# Supplementary Note: Nanobody Variants Modelled Against an MD-2-Related Lipid-Recognition Domain Protein

Target, MD-2-related lipid-recognition domain-containing protein from Culicidae (mosquitoes): MYKFLLIAALVPAILAQTPVRQCPNGAGLPESVDINGCTTSPCPIQNGAPIQAVARGITSPVATNGMTSYIVIRLAGLQIPFPMPDGLEDACAVGTAPGTCPVSAGQTFDYTLDHEGQALALTGVTVQVEVGLRADDNSVIGCLLFDAQIVG

Starting nanobody, numbered sequentially along the chain: QVQLQESGGGLVQPGGSLRLSCAASGLISSILAMGWFRQAPGKEREFVAMISWKEGYADYADSVKGRFTISRDNGKNTVYLQMDSLKPEDTAVYYCAALYLRGESLDPDNVEVSWGQGTQVTVSS

This is the structural model for those sequences.
Amino acid sequence: MYKFLLIAALVPAILAQTPVRQCPNGAGLPESVDINGCTTSPCPIQNGAPIQAVARGITSPVATNGMTSYIVIRLAGLQIPFPMPDGLEDACAVGTAPGTCPVSAGQTFDYTLDHEGQALALTGVTVQVEVGLRADDNSVIGCLLFDAQIVG
Amino acid sequence: QVQLQESGGGLVQPGGSLRLSCAASGLISSILAMGWFRQAPGKEREFVAMISWKEGYADYADSVKGRFTISRDNGKNTVYLQMDSLKPEDTAVYYCAALYLRGESLDPDNVEVSWGQGTQVTVSS
Repeated sequence: MYKFLLIAALVPAILAQTPVRQCPNGAGLPESVDINGCTTSPCPIQNGAPIQAVARGITSPVATNGMTSYIVIRLAGLQIPFPMPDGLEDACAVGTAPGTCPVSAGQTFDYTLDHEGQALALTGVTVQVEVGLRADDNSVIGCLLFDAQIVG
Repeated sequence: QVQLQESGGGLVQPGGSLRLSCAASGLISSILAMGWFRQAPGKEREFVAMISWKEGYADYADSVKGRFTISRDNGKNTVYLQMDSLKPEDTAVYYCAALYLRGESLDPDNVEVSWGQGTQVTVSS
């Protein structure tokens, strides 16, 4: 008698939706990251189009009254200009739940960055994208790094 | 105003090698990075390799890693692409590109791209 053991196929849990890695600065990774629903590396990003990055489960190692978001883009080690629109960089005002700031040491929170997009001069390239949050003392309290392919 | 002149394309058998060169002139002090793209008939232009001018860091498309090597000679304002272990799917027009600063400050509006006219690489099947 032949027994079929149907092991329920574990549908992979989406534990890290967008493939990300720790920034060189060593700051803690969010528990999960979703950038435009991307599940591949490099992540295809339409040139100049709006970008949403959702970072969940950021744990601050320090107390801080304010948080400043930043983006650094690199191509072959070259830092490419990518401006943060005025007001968008204040992560206490935009992208966090009301009352998140002041942040206590050990506090966990979520952050959403909605960027209108910035057209880059060169497309078809893969760039390294760093997204981080900086406390008032300039320490980085959360950071993620991912690869993006700029599609034109 | 960076002008680019490619050379070194040609016909080669599978498994063969070619070396492409691209010389820059004009606003050469403003160059931030140089690299190579390629376009096969009926396909979109695709990235091949890029090297940052000051730092000399290189990036490659996955399809060419381990086979192609980009290098630069800052004294000659020239970037090179050494192509080894060539395959028929490497057949394309190869374009040199330069990313350069046009203006006083490094911001997106001041960063421009110049393209060469292209050089044909044909890997016979």

Everything reported here about structure or binding was computed by a model; none of it was measured at the bench.

## The CDR3 loop beside P83 and Q118

If the binder took on P to I at position 108, in CDR3, its engagement with the target was predicted to be enhanced. In the starting design, P108 sat against the target's P83. I108 instead lay among the target's I73, I80, F82 and L120, and its backbone formed a hydrogen bond with the backbone of P81. Nearby, the binder's D107 came to rest on P83 and V111 on I80, while L32, F37 and F47 gave up contacts with L78, L122 and V125. The likely reason is that isoleucine, larger than proline and just as apolar, buried more greasy surface. The swap was carried forward into the working design.

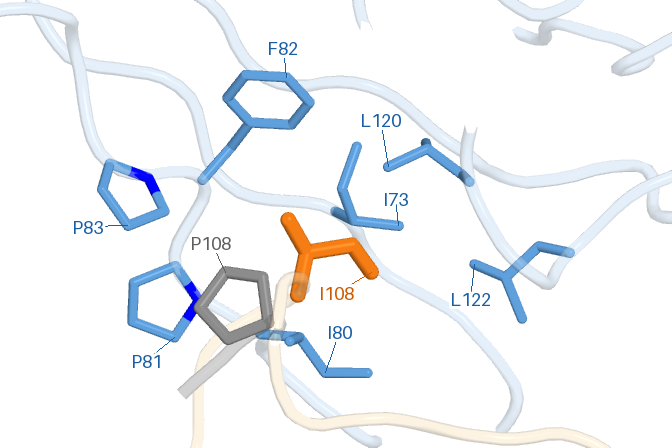
P to I at position 108, with the old side chain in gray, the new one in orange and the target's I73, I80, P81, F82, P83, L120 and L122 in blue; the old binder is laid onto the new pose. Throughout, dashed lines are the polar contacts of just the one model drawn; some don't hold up in repeat predictions, and the text doesn't count them.

Predicted binding after V to I at position 113, near the end of CDR3: unchanged, tentatively. V113 had rested on the target's A121 and L122. I113 made only slight contact with A121 and V125, and the binder's L99 came away from L122. The contacts thinned while the prediction hardly moved, so they do not account for the result. V and I are both apolar and differ little in size, which may be why the swap counted for little here. The working design kept V113.

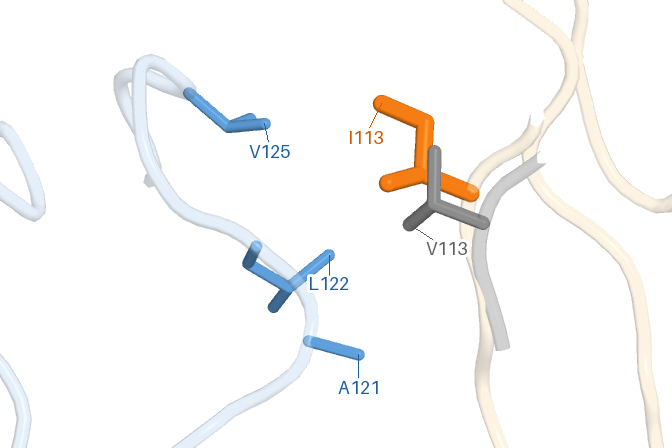
V to I at position 113, shown with the target's A121, L122 and V125.

The D to Q variant at position 109, in CDR3, was thought to leave the binder better able to bind the target. D109 had made a hydrogen bond to the target's Q118; Q109 lay against both Q118 and P83. Elsewhere, the binder's F37 reached T126, the backbone of R45 hydrogen-bonded to Q149, and L99 moved from L122 to L75, while V113 lost its contact with A121. A plausible reason is that a neutral side chain suited these uncharged neighbors better than a negatively charged one. Q109 joined I108 in the working design.

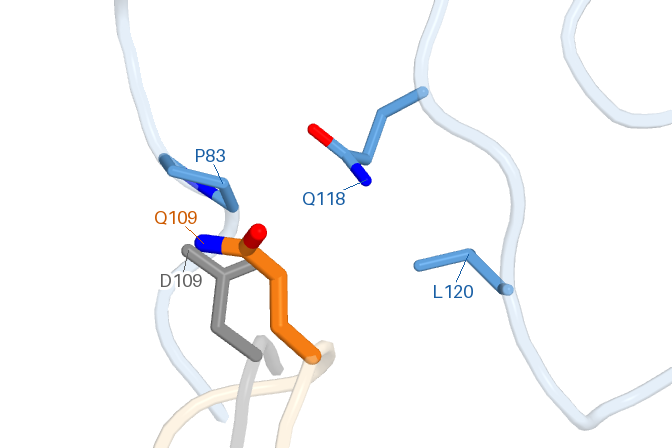
D to Q at position 109, shown with the target's P83, Q118 and L120.

## From CDR1 at L78 to the L122 and V125 surface

When introduced into the working design, L to K at position 32, in CDR1, was predicted to impair binding to the target. L32 had only grazed the target's L78, and K32 did no more than that. The one other recorded change was that the binder's F37 no longer touched T126. Since the local contact looked the same, the more likely cost was chemical: a positive charge had been placed beside an apolar leucine. L32 was kept.

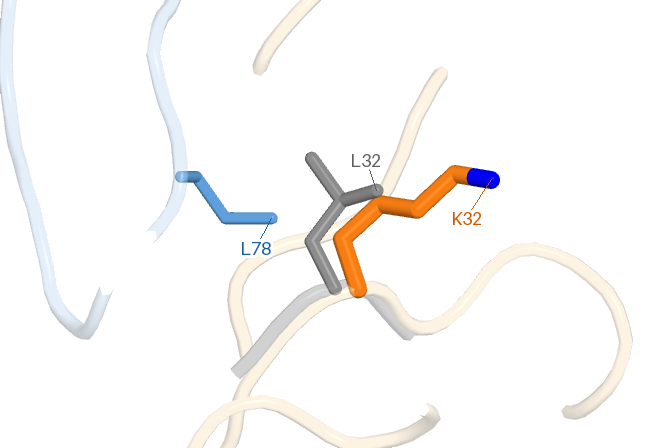
L to K at position 32, shown with the target's L78.

If V to W was made at position 113, the binder's engagement with the target was expected to be impaired. In the working design, V113 shared a backbone-to-backbone hydrogen bond with the target's A121 and lay against L122 and V125. W113 kept L122 and V125 and added L75, but the hydrogen bond was gone. The binder's F37 also left T126, R45 lost its backbone hydrogen bond to Q149, and E112 left A121. The bulk of tryptophan probably pushed this stretch of CDR3 out of place. V113 stayed.

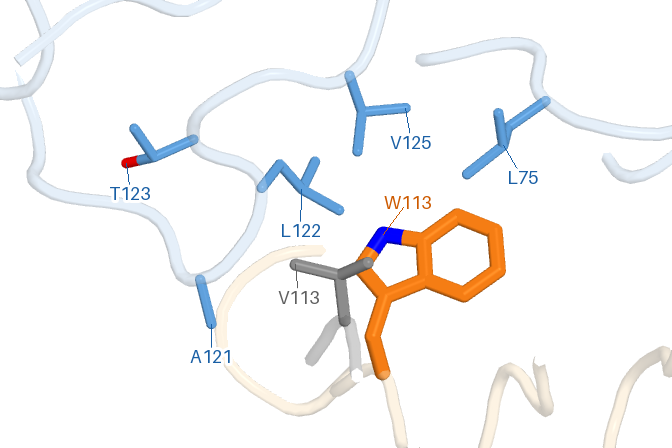
V to W at position 113, shown with the target's L75, A121, L122, T123 and V125.

Predicted binding after S to T at position 52, in CDR2: reduced, tentatively. S52 had rested on the target's A76, whereas T52 rested on L78. The binder's I108 gained contact with P81, but F37 left T126, the backbone of R45 lost its hydrogen bond to Q149, and W115 left G124. Threonine is bulkier than serine, and the extra size may have unsettled the fit, although the local exchange of one apolar neighbor for another does not by itself explain the drop. S52 was retained.

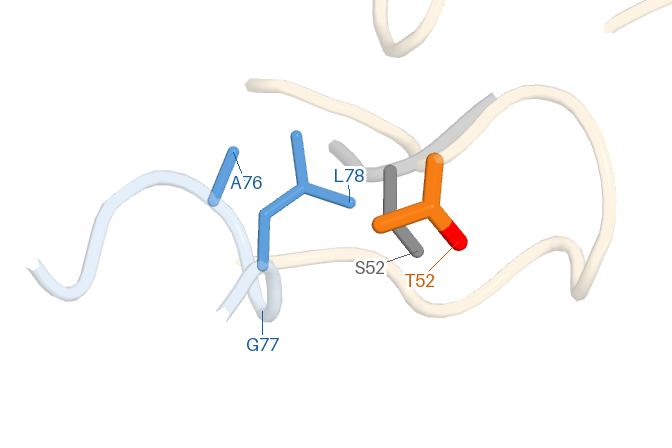
S to T at position 52, shown with the target's A76, G77 and L78.

The V to F variant at position 113 was thought to leave the binder less able to bind the target. F113 still lay against the target's L122 and V125, as V113 had, but the backbone hydrogen bond with A121 disappeared. F37 lost T126, R45 its backbone bond to Q149, and W115 its contact with G124. As with tryptophan, the large aromatic ring was probably too big for the backbone to stay close to A121. The working design again kept V113.

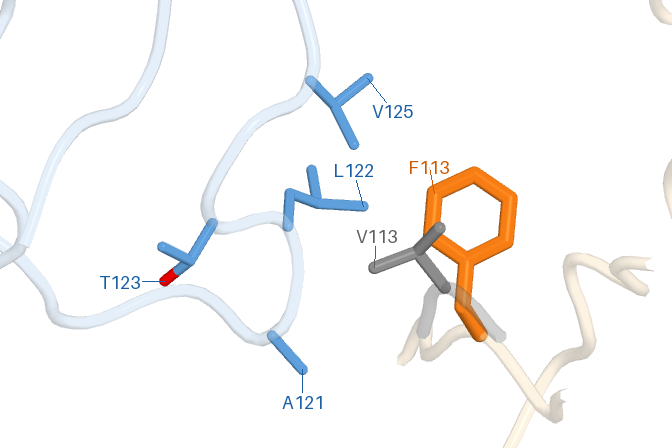
V to F at position 113, shown with the target's A121, L122, T123 and V125.

## The apolar pocket around I80 and L120

When introduced into the working design, I to F at position 108 was predicted to impair binding to the target. F108 stayed among the target's I73, I80, F82 and L120 and kept the backbone hydrogen bond with P81, but it lost the contact I108 had made with L122. The binder's L99 picked up L122 instead, while F37 left T126, Q109 left Q118 and E112 left A121. The ring may have been too large for the space, disturbing the residues on either side. I108 was kept.

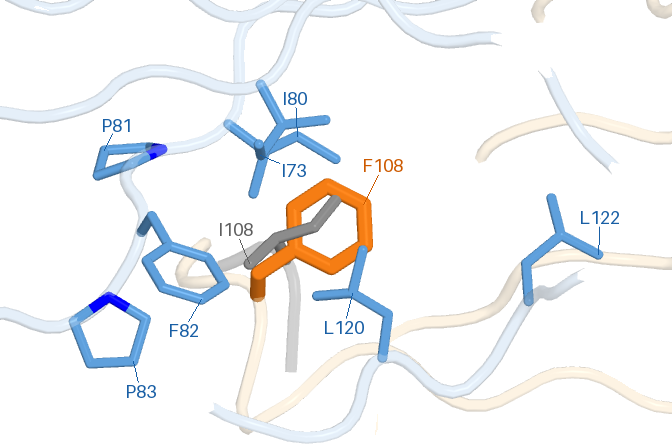
I to F at position 108, shown with the target's I73, I80, P81, F82, P83, L120 and L122.

If the binder took on L to G at position 99 together with L to M at position 106, both in CDR3, its engagement with the target was predicted to be impaired. L99 had lain against the target's L75 and V125; G99 merely brushed L78 and I80. L106 had rested on I80, and M106 rested on P83 instead. The binder also settled in a different pose. Glycine has no side chain with which to cover an apolar surface, which may have contributed, but the swaps came together and their effects cannot be separated. Neither was adopted.

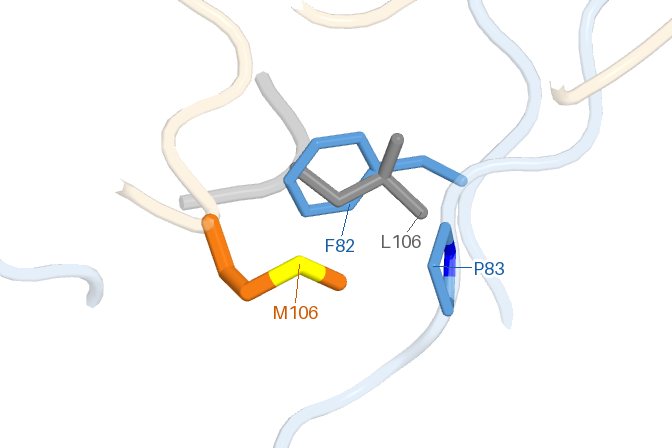
L to M at position 106, shown with the target's F82 and P83; the old binder is laid onto the new pose.

## CDR1 and CDR2 over L78 and A76, and the CDR3 loop at P83

Predicted binding after A to T at position 33, in CDR1, and Y to S at position 57, in CDR2: improved, tentatively. A33 had scarcely met the target's L78, while T33 lay firmly against it. Y57 had rested on G77, and S57 only skimmed A76. The binder's L99 also gained L122. Threonine's larger side chain probably helped it reach L78, but whether that swap, the loss of the tyrosine or the pair together raised the prediction could not be told. Both swaps entered the working design.

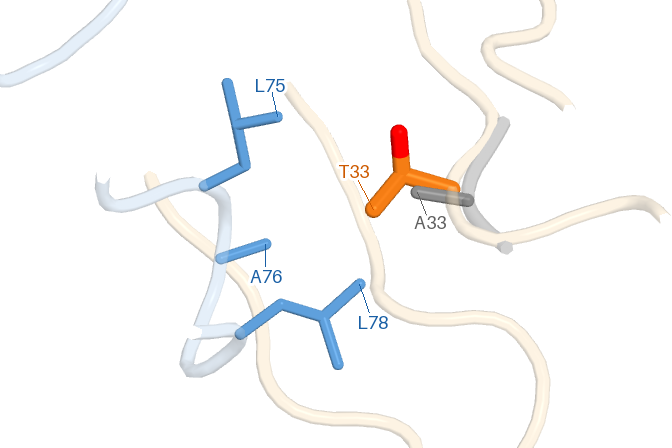
A to T at position 33, shown with the target's L75, A76 and L78.

The D to I variant at position 107, in CDR3, was thought to leave the binder better able to bind the target. D107 had only skirted the target's I80, P81 and P83; I107 settled against P83. The binder's S52 gained L78, V111 gained I80, and Q109 exchanged P83 for F82. The probable reason is that an apolar side chain suited this apolar surface better than a charged one. I107 was carried forward.

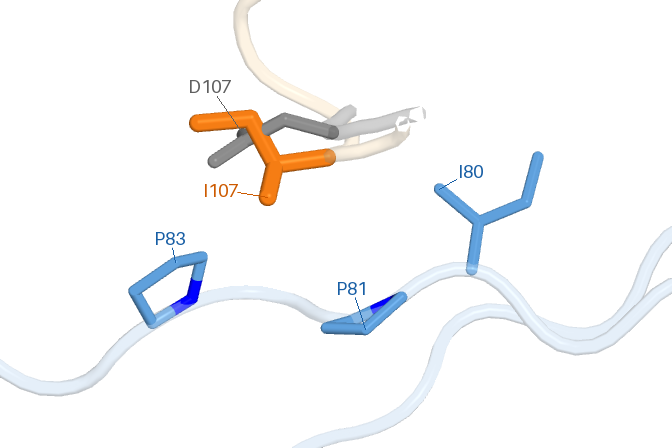
D to I at position 107, shown with the target's I80, P81 and P83.

When introduced into the working design, I to L at position 108 was predicted to impair binding to the target severely. L108 kept the target's I73, I80, F82 and L120 and the backbone hydrogen bond with P81, losing only L122 locally. Farther away, S52 left L78, V113 lost its backbone hydrogen bond with A121, and the side chain of W115 lost its hydrogen bond to the backbone of T123. Leucine is as large and as apolar as isoleucine, so the difference presumably lay in where the side chain branches, though the local contacts do not explain so large a fall. I108 remained.

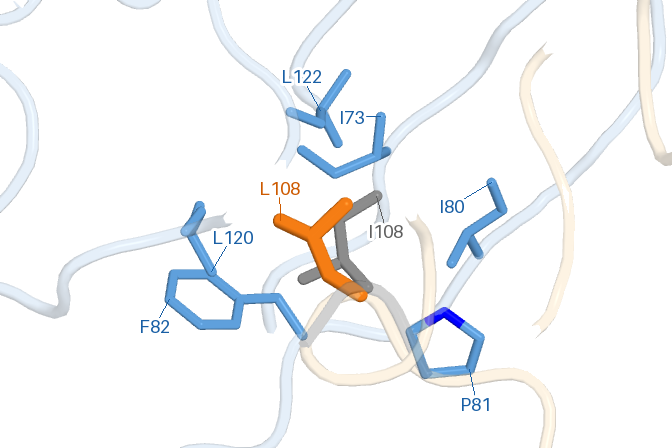
I to L at position 108, shown with the target's I73, I80, P81, F82, L120 and L122.

If I to A was made at position 108, the binder's engagement with the target was likewise expected to be impaired. A108 kept the backbone hydrogen bond with P81 and its contacts with F82 and L120, but no longer reached I73, I80 or L122. The binder's S52 also left L78. Alanine was probably too small to fill the space that isoleucine had occupied. The working design was unchanged.

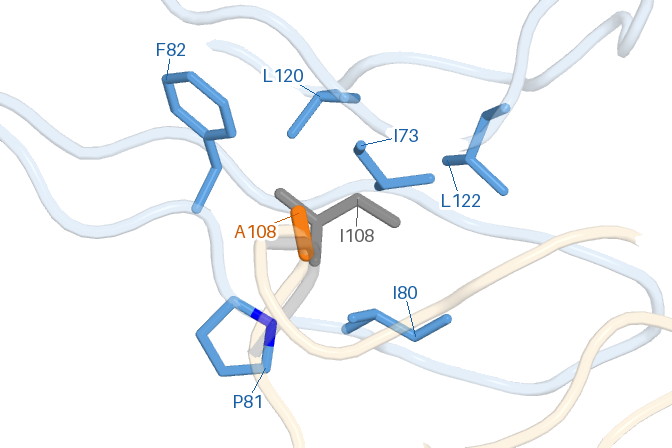
I to A at position 108, shown with the target's I73, I80, P81, F82, L120 and L122.

Predicted binding after L to G at position 32, in CDR1, and S to P at position 52, in CDR2: greatly reduced, tentatively. L32 had lightly touched the target's L78 and I80, and S52 had rested on A76 and L78; neither replacement held any steady contact. The binder's E44 reached Q149, F47 moved from T126 to A76, and the side chain of D59 bonded to the backbone of G77, but F37 lost T126 and R45 its backbone bond to Q149. The loss of apolar cover over L78 may have mattered, though the share of each swap is unknown. Neither was kept.

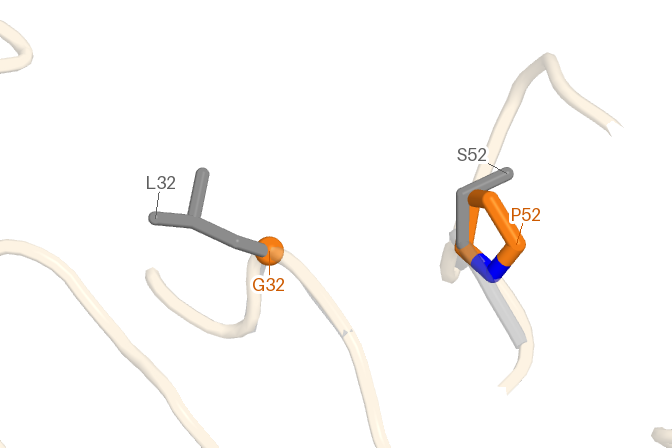
S to P at position 52 and L to G at position 32, with no target residue close enough to be drawn.

## CDR3 from P83 to V125

The variant with I to D at position 107 and Q to D at position 109 was thought to leave the binder less able to bind the target. D107 still lay against the target's P83, as I107 had. D109 made a hydrogen bond to Q118, but the contact of Q109 with F82 was lost, and S52 left L78. Two negative charges beside a largely apolar surface were the likely burden, although the pair does not show which weighed more. I107 and Q109 were retained.

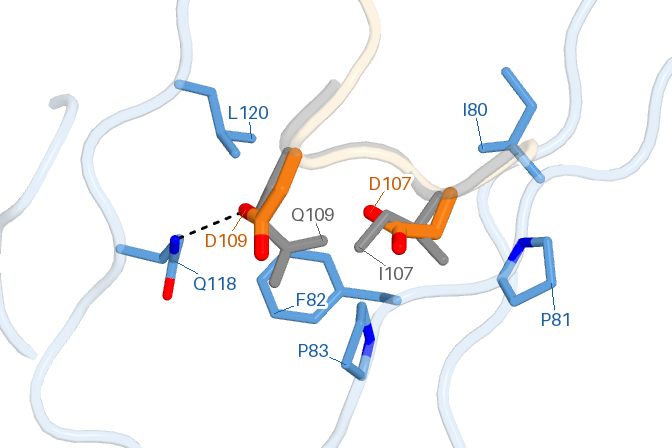
Q to D at position 109 and I to D at position 107, shown with the target's I80, P81, F82, P83, Q118 and L120.

When introduced into the working design, now altered at other positions, V to I at position 113 was predicted to impair binding to the target severely. I113 kept everything V113 had locally: the backbone hydrogen bond with A121 and the contacts with L122 and V125. The differences lay elsewhere, where F37 left V125 and T126, the backbone of R45 lost its bond to Q149, and E44 gained one to that same residue. The local contacts do not explain the size of the drop. V113 was kept.

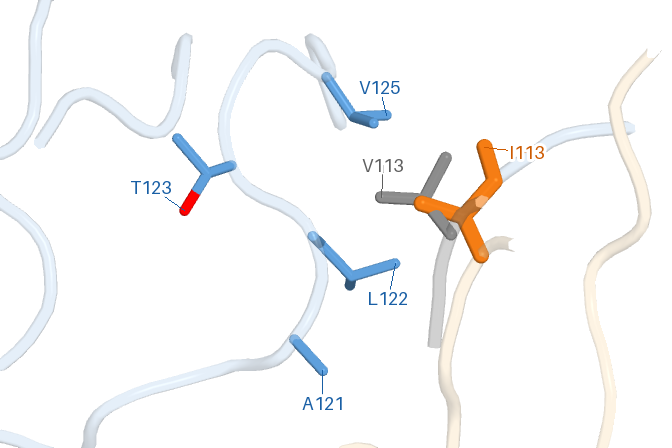
V to I at position 113, shown with the target's A121, L122, T123 and V125.

## The complete interface

The best design overall was the one that had gained I107, on top of I108, Q109, T33 and S57. It was predicted to bind far better than the starting nanobody.

Final design: QVQLQESGGGLVQPGGSLRLSCAASGLISSILTMGWFRQAPGKEREFVAMISWKEGSADYADSVKGRFTISRDNGKNTVYLQMDSLKPEDTAVYYCAALYLRGESLIIQNVEVSWGQGTQVTVSS

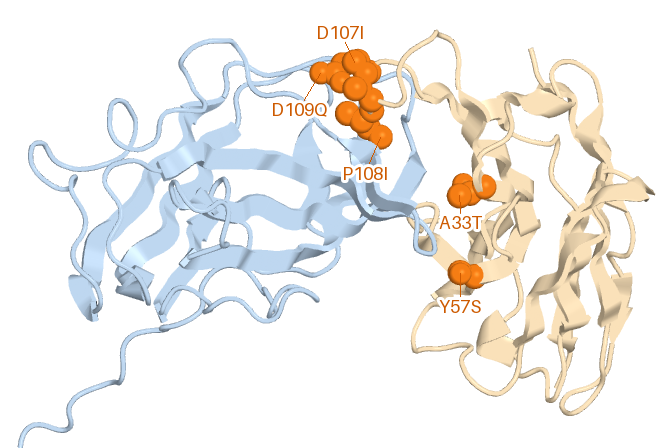
The whole final complex, with the target in pale blue, the binder in pale orange and the side chains that differ from the start as orange spheres.

## What this target wants from a binder

The predictions favored a binder whose CDR3 presents apolar side chains to the target's I73, I80, F82, P83, L120 and L122. Position 108 was the most thoroughly explored: isoleucine was preferred to proline, phenylalanine, leucine and alanine, so both size and shape seemed to matter. At position 107, isoleucine was favored over aspartate. At position 109, neutral glutamine was favored over aspartate, even though aspartate could hydrogen-bond to Q118.

Position 113 favored valine, close to A121, L122 and V125. Tryptophan and phenylalanine were predicted to weaken binding, and isoleucine went from harmless in an early design to strongly unfavorable in a later one, a reminder that a swap's effect can depend on its surroundings.

Around L78 and A76, the predictions favored leucine over lysine at position 32 and serine over threonine at position 52. Threonine at 33 and serine at 57 looked favorable only as a pair, and the leucines at 99 and 106 were only ever replaced together, so their separate worth remains open. In the final model, M50 and D59 also met A76, while R45 and W115 bonded to Q149 and T123, but none of these was varied.

What the predictions advise against is negative charge near P83, a lysine beside L78, and large aromatic rings at positions 108 and 113.